Biochemist: The target is a PD-(D/E)XK nuclease domain-containing protein from Treponema, possibly just one domain of it: MDCIVQTETAVYIFEFKLGAKGSPDEAIAQIKEKNYAGKYASCGKPIMLIGASFDERKRTIKEWKAVGI

The starting antibody Fv, with heavy and light chains each numbered sequentially, is: VH: EVQLLESGGGVVQPGGSLRLSCAASGFTFILAFMNWVRQAPGRGLEWVSAIFVIVGKTYYADSVKGRFTISRDNSKNTLYLQMNSLRAEDTAVYYCAKDIDVYYGTTIDYIIAYWGQGTLVTVSS VL: DIVMTQSPLSLPVTPGEPASISCRSSQSLLGDYGKNYLDWYLQKPGQSPQLLIYLASNRASGVPDRFSGSGSGTDFTLKISRVEAEDVGVYYCMQGYEIPDTFGQGTRLEIK

The predicted pose of the binder on its target:
């Protein structure tokens, strides 16, 4: 499920994958493939793509990555 | 200054329904892990339900599964607990609670840390 | 579900003396990277619970250093090096290792 957070200094675009089926790299690839950043391209702020893998059995992010564009 | 304010408690007959609300401020609500925890009068703490707000993944204690529904309204920074088919043993103070994020490398653990003042639910004939 | 057992359930103490509370889990709370998913809470009379110790040994923000946590696996201890009147209340351990989160029964600390 995607979320976009705009701050004064940056736009953060999140994609989360549940369980063992998704990786941070796959989440980031999905953000790029779906072009979630497109409508923020002209805002003049850095855009950060955040991909994360969530452990459904625990309240834990197993792994996350951030990529600037 | 995390602030959590519960409301919606009251007296209801067995089989009845109530909806609890928790107005939240002082943090980015959509990134939060949020909980309901209850305490029967004179008794200990019992975790009831949780939601990872951004993902919408919900969790329930077996004692409430199928009867209670946790939800949120991100535009209002508000957490909800819909309680149906209420029983006498559901009588408790219900706390809204927020986790803190604890980072270790690329992992994040969520730890229940901030609690509201609670709202009392009494299920009585 | 993981069962959490506290002892003692009632703990009368003289001000200025140390106190120790034990918490035992029905299965190991030791996770990856050596982390133990055991938290301690204090509920003062008439108040909401407050976090004291997280991940077995880390003090939460604003918690005095007279409080310390230790233990690993299934056996955990909360220690208060010198009890003060403001420490009165009920202490709970809780496991965050797996959902559903579960609490111990509570230890009531009282000034005698």
């Amino acid at each position: 499920m995607d979320c976009i957070v705009q701050t004064e200094t940056a736009v953060y675009i999140f994609e989360f994958k549940l369980g063992a089926k998704g990786s941070p790299d796959e989440a980031i690839a999905q953000i790029k493939e779906k072009n979630y950043a497109g409508k923020y391209a002209s805002c003049g702020k850095p855009i950060m793509l955040i991909g994360a893998s969530f452990d459904e059995r625990k309240r834990t992010i197993k792994e996350w990555k951030a990529v600037g564009i | 200054e995390v602030q959590l304010l519960e409301s919606g408690g009251g007296v209801v007959q067995p089989g009845g329904s109530l909806r609890l609300s928790c107005a939240a401020s002082g943090f980015t609500f959509i990134l939060a892990f949020m909980n309901w925890v209850r305490q029967a009068p004179g008794r200990g703490l019992e975790w009831v339900s949780a939601i990872f707000v951004i993902v919408g993944k919900t969790y329930y204690a077996d004692s409430v599964k199928g009867r209670f529904t946790i939800s949120r309204d991100n535009s209002k920074n508000t957490l909800y607990l819909q309680m149906n088919s209420l029983r006498a043993e559901d009588t408790a103070v219900y706390y809204c609670a927020k986790d803190i994020d604890v980072y270790y490398g690329t992992t994040i653990d969520y730890i229940i840390a901030y609690w509201g003042q609670g709202t009392l639910v009494t299920v009585s004939s | 579900d993981i069962v959490m057992t506290q002892s003692p359930l009632s703990l009368p103490v003289t001000p200025g003396e140390p106190a120790s509370i034990s918490c035992r889990s029905s299965q190991s709370l030791l996770g990856d990277y050596g982390k133990n998913y055991l938290d301690w809470y204090l509920q003062k009379p008439g108040q909401s619970p407050q976090l004291l110790i997280y991940l077995a040994s880390n003090r939460a923000s604003g918690v005095p250093d007279r409080f310390s946590g230790s233990g690993s696996g299934t056996d955990f201890t909360l220690k208060i090096s010198r009890v003060e009147a403001e420490d009165v209340g009920v202490y709970y351990c809780m496991q965050g290792y797996e959902i559903p989160d579960t609490f111990g029964q509570g230890t009531r600390l009282e000034i005698k």

Where does it sit?

Structural biologist: On the target's strands, across a hydrophobic patch including Phe14, Phe16 and Phe54, and along the stretch from Glu56 to Trp64. All structures and outcomes here are computed predictions, and real binding may differ.

Biochemist: What does heavy K57L + heavy Y110F + light G96L do?

Structural biologist: That mutant is expected to be a stronger binder and becomes the parent. In CDR-H2, Lys57 had no steady contact, whereas Leu57 rests on target Phe54 and Glu56. In CDR-H3, Phe110 loses the tyrosine's backbone hydrogen bond to target Arg59 but adds Phe54 and Thr60 to its contacts with Arg59 and Ile61. Light Leu96 only grazes target Arg59. Extra hydrophobic packing probably helps, though the credit cannot be divided.

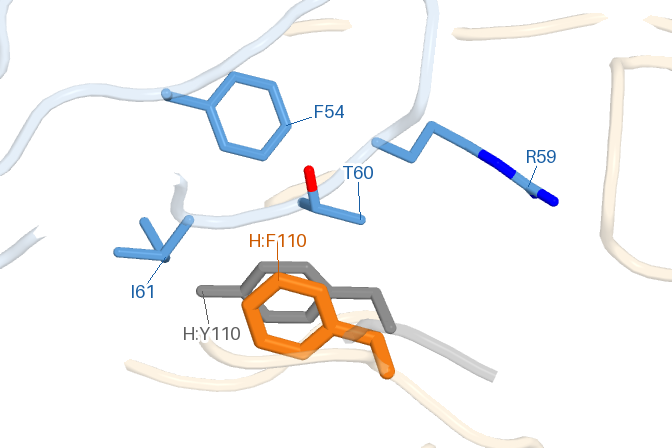
Heavy Y110F beside target Phe54, Arg59, Thr60 and Ile61, with the old side chain gray, the new one orange and the target blue. In every panel, a dashed line is a polar contact in that particular model; the text counts only contacts that most of the models share.

Biochemist: And heavy L57N?

Structural biologist: It is inferior to the parent by the score. Asparagine hardly reaches target Phe54 and Glu56, and heavy Tyr59 loses its hydrogen bond to the Glu56 backbone. A polar amide seems a poor replacement for leucine against an aromatic ring.

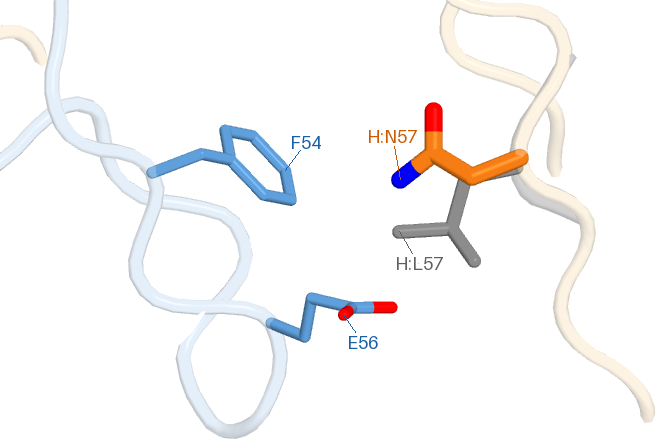
Heavy L57N with target Phe54 and Glu56.

Biochemist: What about heavy I54F, also in CDR-H2?

Structural biologist: A weaker binder is expected. Isoleucine touches target Cys3, Phe14 and Phe16, while phenylalanine trades Phe14 for Asp2. Heavy Leu57 also slips off target Glu56, and light Ile99 off Arg59. The ring may be too bulky here.

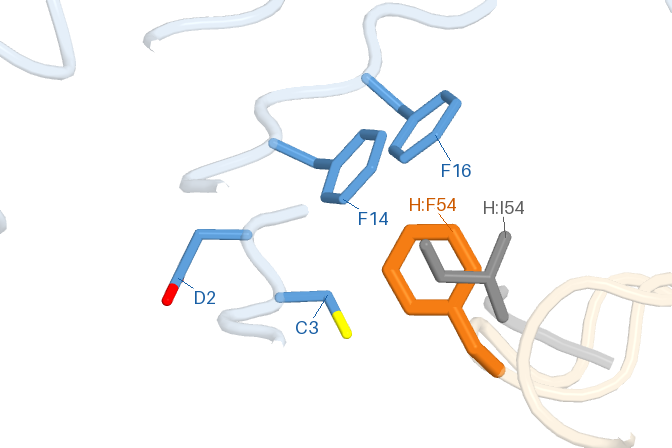
Heavy I54F with target Asp2, Cys3, Phe14 and Phe16.

Biochemist: How does heavy Y59K + heavy D109N + light D101N fare?

Structural biologist: It is far inferior by the score, and cannot be placed reliably on the target. In the parent, heavy Tyr59 bonds to the target's Glu56 backbone and leans on Arg59, light Asp101 forms a salt bridge with that arginine, and heavy Asp109 brushes target Thr60. Removing acids and adding a lysine plausibly makes the arginine unwelcome.

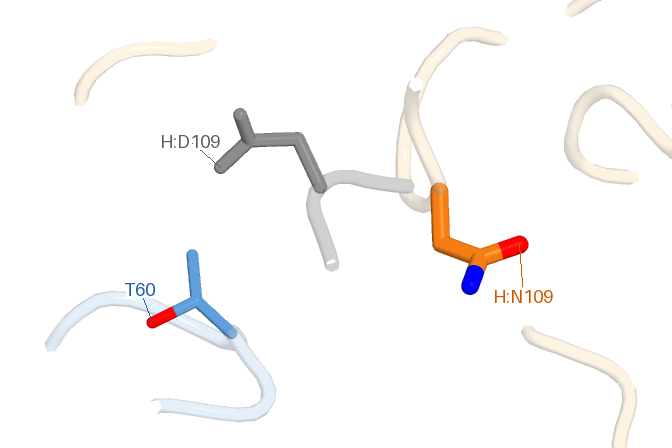
Heavy D109N near target Thr60, with the mutant laid onto the parent's pose.

Biochemist: Then heavy V55I + T106S?

Structural biologist: This pair is superior by the score and is carried forward. Ile55 contacts target Met1 and Phe16, as valine did. Ser106, in CDR-H3, stays against target Glu63, although threonine's backbone bond to Trp64 is not seen in this prediction. The contacts don't explain the gain.

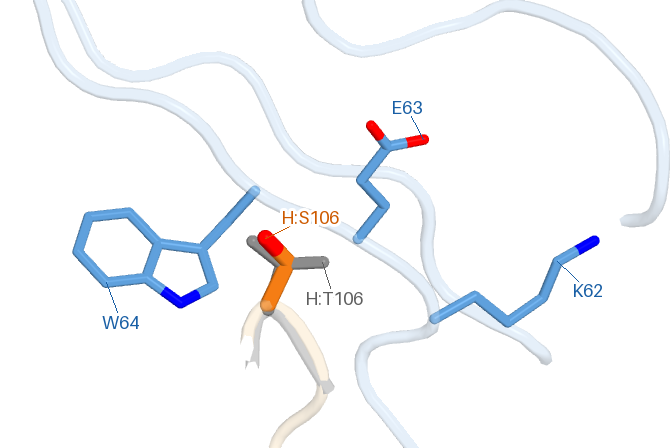
Heavy T106S with target Lys62, Glu63 and Trp64.

Biochemist: What happens with heavy F33E + T107W?

Structural biologist: It is expected to be a much weaker binder. Phe33, in CDR-H1, lies against target Phe54 and Arg59, but glutamate holds neither. Trp107 adds target Thr60 to threonine's Lys62 contact, while heavy Tyr103 leaves target Trp64. Losing an aromatic ring beside the hydrophobic patch is a likely cost, though tryptophan's bulk may contribute.

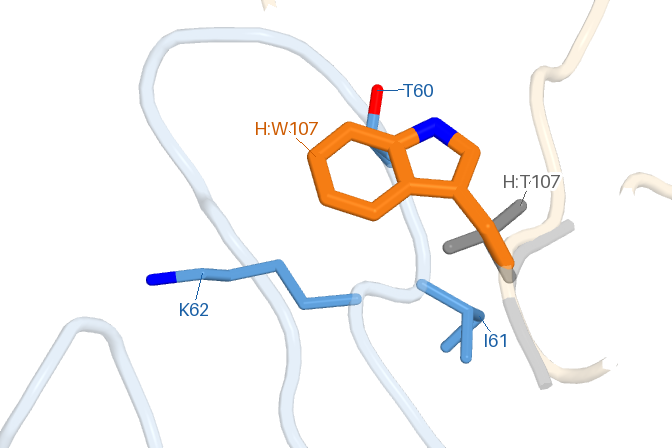
Heavy T107W with target Thr60, Ile61 and Lys62.

Biochemist: And heavy Y59D + F110K?

Structural biologist: By the score it is far inferior, with no trustworthy arrangement of the complex. The substitutions remove the tyrosine that meets target Glu56 and Arg59, and the phenylalanine covering Thr60 and Ile61. Charged groups probably cannot stand in for that packing.

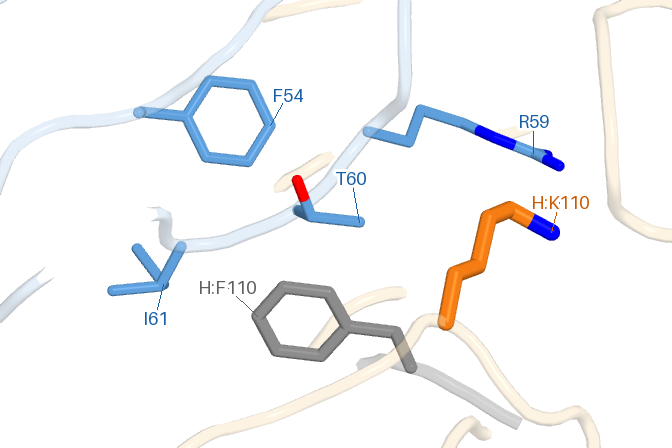
Heavy F110K near target Phe54, Arg59, Thr60 and Ile61, with the mutant laid onto the parent's pose.

Biochemist: What does heavy I54P do?

Structural biologist: The mutant is expected to be a stronger binder, so it is the new parent. Proline keeps target Phe16 but gives up Cys3 and Phe14. Meanwhile heavy Thr28 and Leu31 reach target Val5, and heavy Ile55 moves from Met1 to Asp2. A compact, rigid residue may let the neighbouring loops settle better, which would also fit phenylalanine's poorer showing.

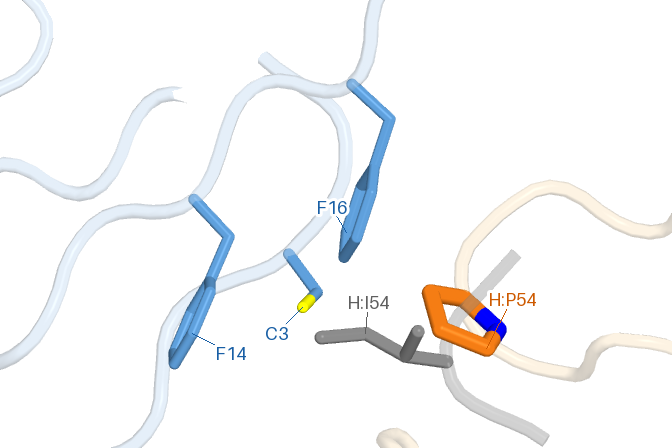
Heavy I54P with target Cys3, Phe14 and Phe16.

Biochemist: How about heavy L31W + S106R?

Structural biologist: Expect a much weaker binder. Trp31 adds target Cys3 to leucine's Val5 and Phe14, but heavy Thr28 loses Val5. The parent's Ser106 touches target Glu63 and does bond to the Trp64 backbone; arginine merely rests against Trp64, and heavy Tyr103 loses that residue. Either larger side chain could be displacing its neighbours.

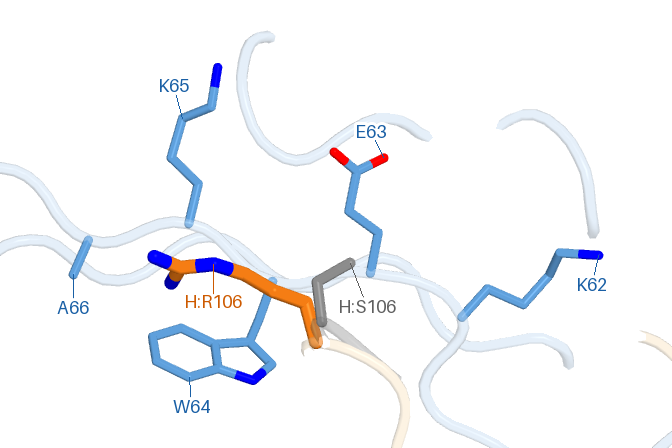
Heavy S106R with target Lys62, Glu63 and Trp64.

Biochemist: And heavy Y103S + F110N, both in CDR-H3?

Structural biologist: That is far inferior by the score. Ser103 loses the tyrosine's contact with target Trp64. Asn110 gains hydrogen bonds to the target's Arg59 backbone but abandons Thr60 and Ile61. The new bonds apparently fail to make up for the missing rings.

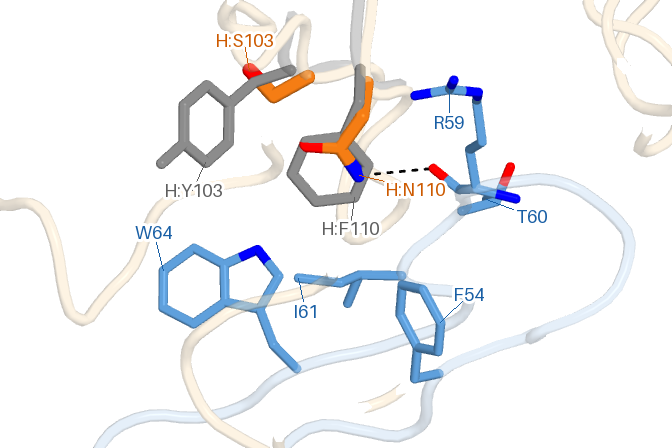
Heavy F110N + Y103S with target Arg59, Thr60, Ile61 and Trp64.

Biochemist: What of heavy Y59H?

Structural biologist: It is expected to be a weaker binder. Histidine only skims target Glu56, losing both the bond to its backbone and the contact with Arg59. Tyrosine's longer reach and terminal hydroxyl seem to suit this spot.

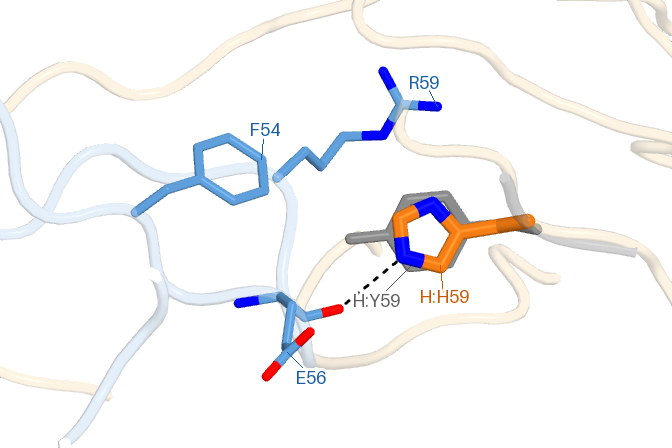
Heavy Y59H with target Phe54, Glu56 and Arg59.

Biochemist: How does heavy I30V + S106N + F110S compare?

Structural biologist: It comes out inferior by the score. The shorter Val30 has only a faint hold on target Val5, while Asn106 preserves serine's contacts. Ser110 bonds to the target's Arg59 backbone but leaves Thr60 and Ile61. Lost hydrophobic packing probably outweighs the polar contacts gained here and nearby.

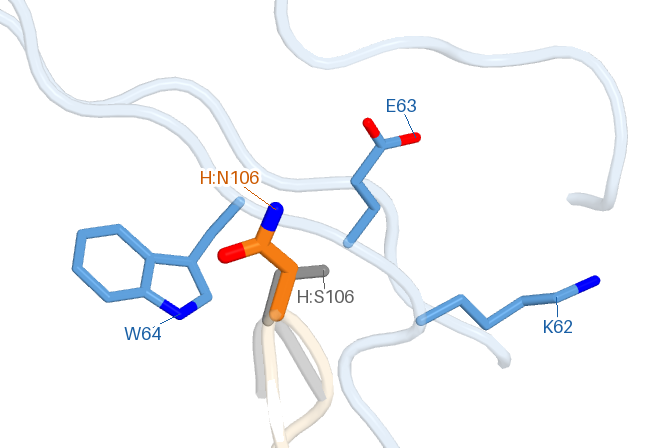
Heavy S106N with target Lys62, Glu63 and Trp64.

Biochemist: And heavy S106N + light L96V?

Structural biologist: It is about level by the score, so the parent stays. Asn106 keeps the backbone bond to target Trp64, though not the Glu63 contact. Light Val96, like leucine, scarcely meets target Arg59. Both changes appear tolerated, which points toward heavy positions 30 or 110 for the previous loss.

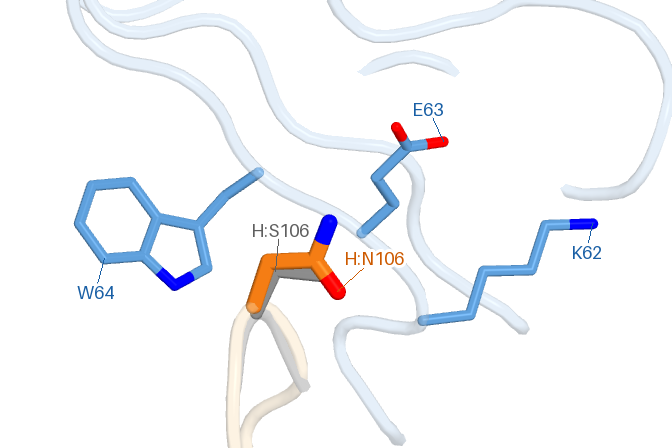
Heavy S106N beside target Lys62, Glu63 and Trp64.

Biochemist: What about heavy F33Y + I55V + Y59F?

Structural biologist: The expectation is a weaker binder. Tyr33 retains target Phe54 and Arg59, and Val55 retains Asp2 and Phe16. Phe59 still touches target Glu56 but has no hydroxyl for its backbone, and loses Arg59. That echoes the histidine mutant, although the other substitutions may share the cost.

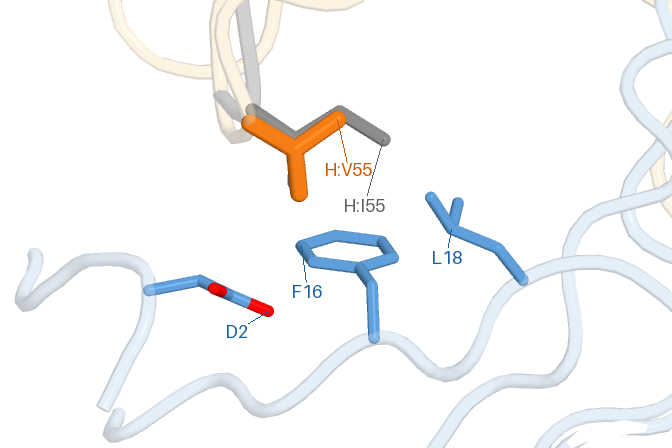
Heavy I55V with target Asp2, Phe16 and Leu18.

Biochemist: And heavy L31R + Y103R?

Structural biologist: The score makes it far inferior. Arg31 keeps target Val5 but loses Phe14, and Arg103 finds no steady partner where tyrosine met Trp64. Both put a charge where a largely nonpolar side chain faced an aromatic one, presumably a poor match.

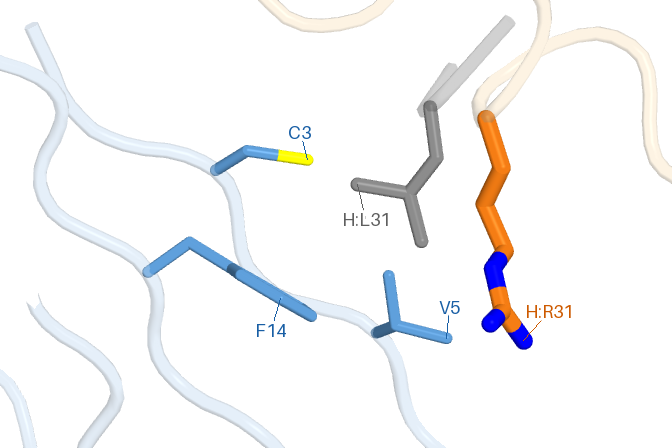
Heavy L31R with target Cys3, Val5 and Phe14.

Biochemist: Which design comes out best overall?

Structural biologist: The one with heavy I54P + V55I + K57L + T106S + Y110F and light G96L. It is expected to be a much stronger binder than the start, though its predicted interface is only moderately confident.

Its sequence is: VH: EVQLLESGGGVVQPGGSLRLSCAASGFTFILAFMNWVRQAPGRGLEWVSAIFVPIGLTYYADSVKGRFTISRDNSKNTLYLQMNSLRAEDTAVYYCAKDIDVYYGSTIDFIIAYWGQGTLVTVSS VL: DIVMTQSPLSLPVTPGEPASISCRSSQSLLGDYGKNYLDWYLQKPGQSPQLLIYLASNRASGVPDRFSGSGSGTDFTLKISRVEAEDVGVYYCMQLYEIPDTFGQGTRLEIK

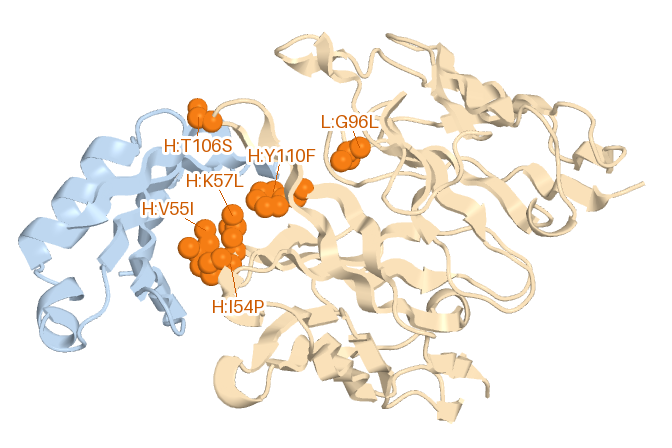
The whole final complex, with the target pale blue, the binder pale orange and side chains that differ from the start as orange spheres.

Biochemist: So what does this target want from a binder?

Structural biologist: The predictions favor hydrophobic cover for its strands: heavy Leu31 on target Val5 and Phe14, heavy Phe33, Phe52 and Leu57 around target Phe54, and heavy Pro54 and Ile55 on target Phe16. In CDR-H3 they favor Tyr103 on target Trp64, Phe110 over Thr60 and Ile61, and a small polar residue at heavy 106, whose backbone pairs with the target strand, as does that of heavy Ile108. Heavy Tyr59 and light Asp101 supply polar anchors to the target's Glu56 backbone and Arg59.

Single substitutions argue against phenylalanine at heavy 54, asparagine at 57 and histidine at 59. Combined mutants suggest, less directly, avoiding charged or small polar replacements for the hydrophobic contacts, and keeping an acid beside target Arg59.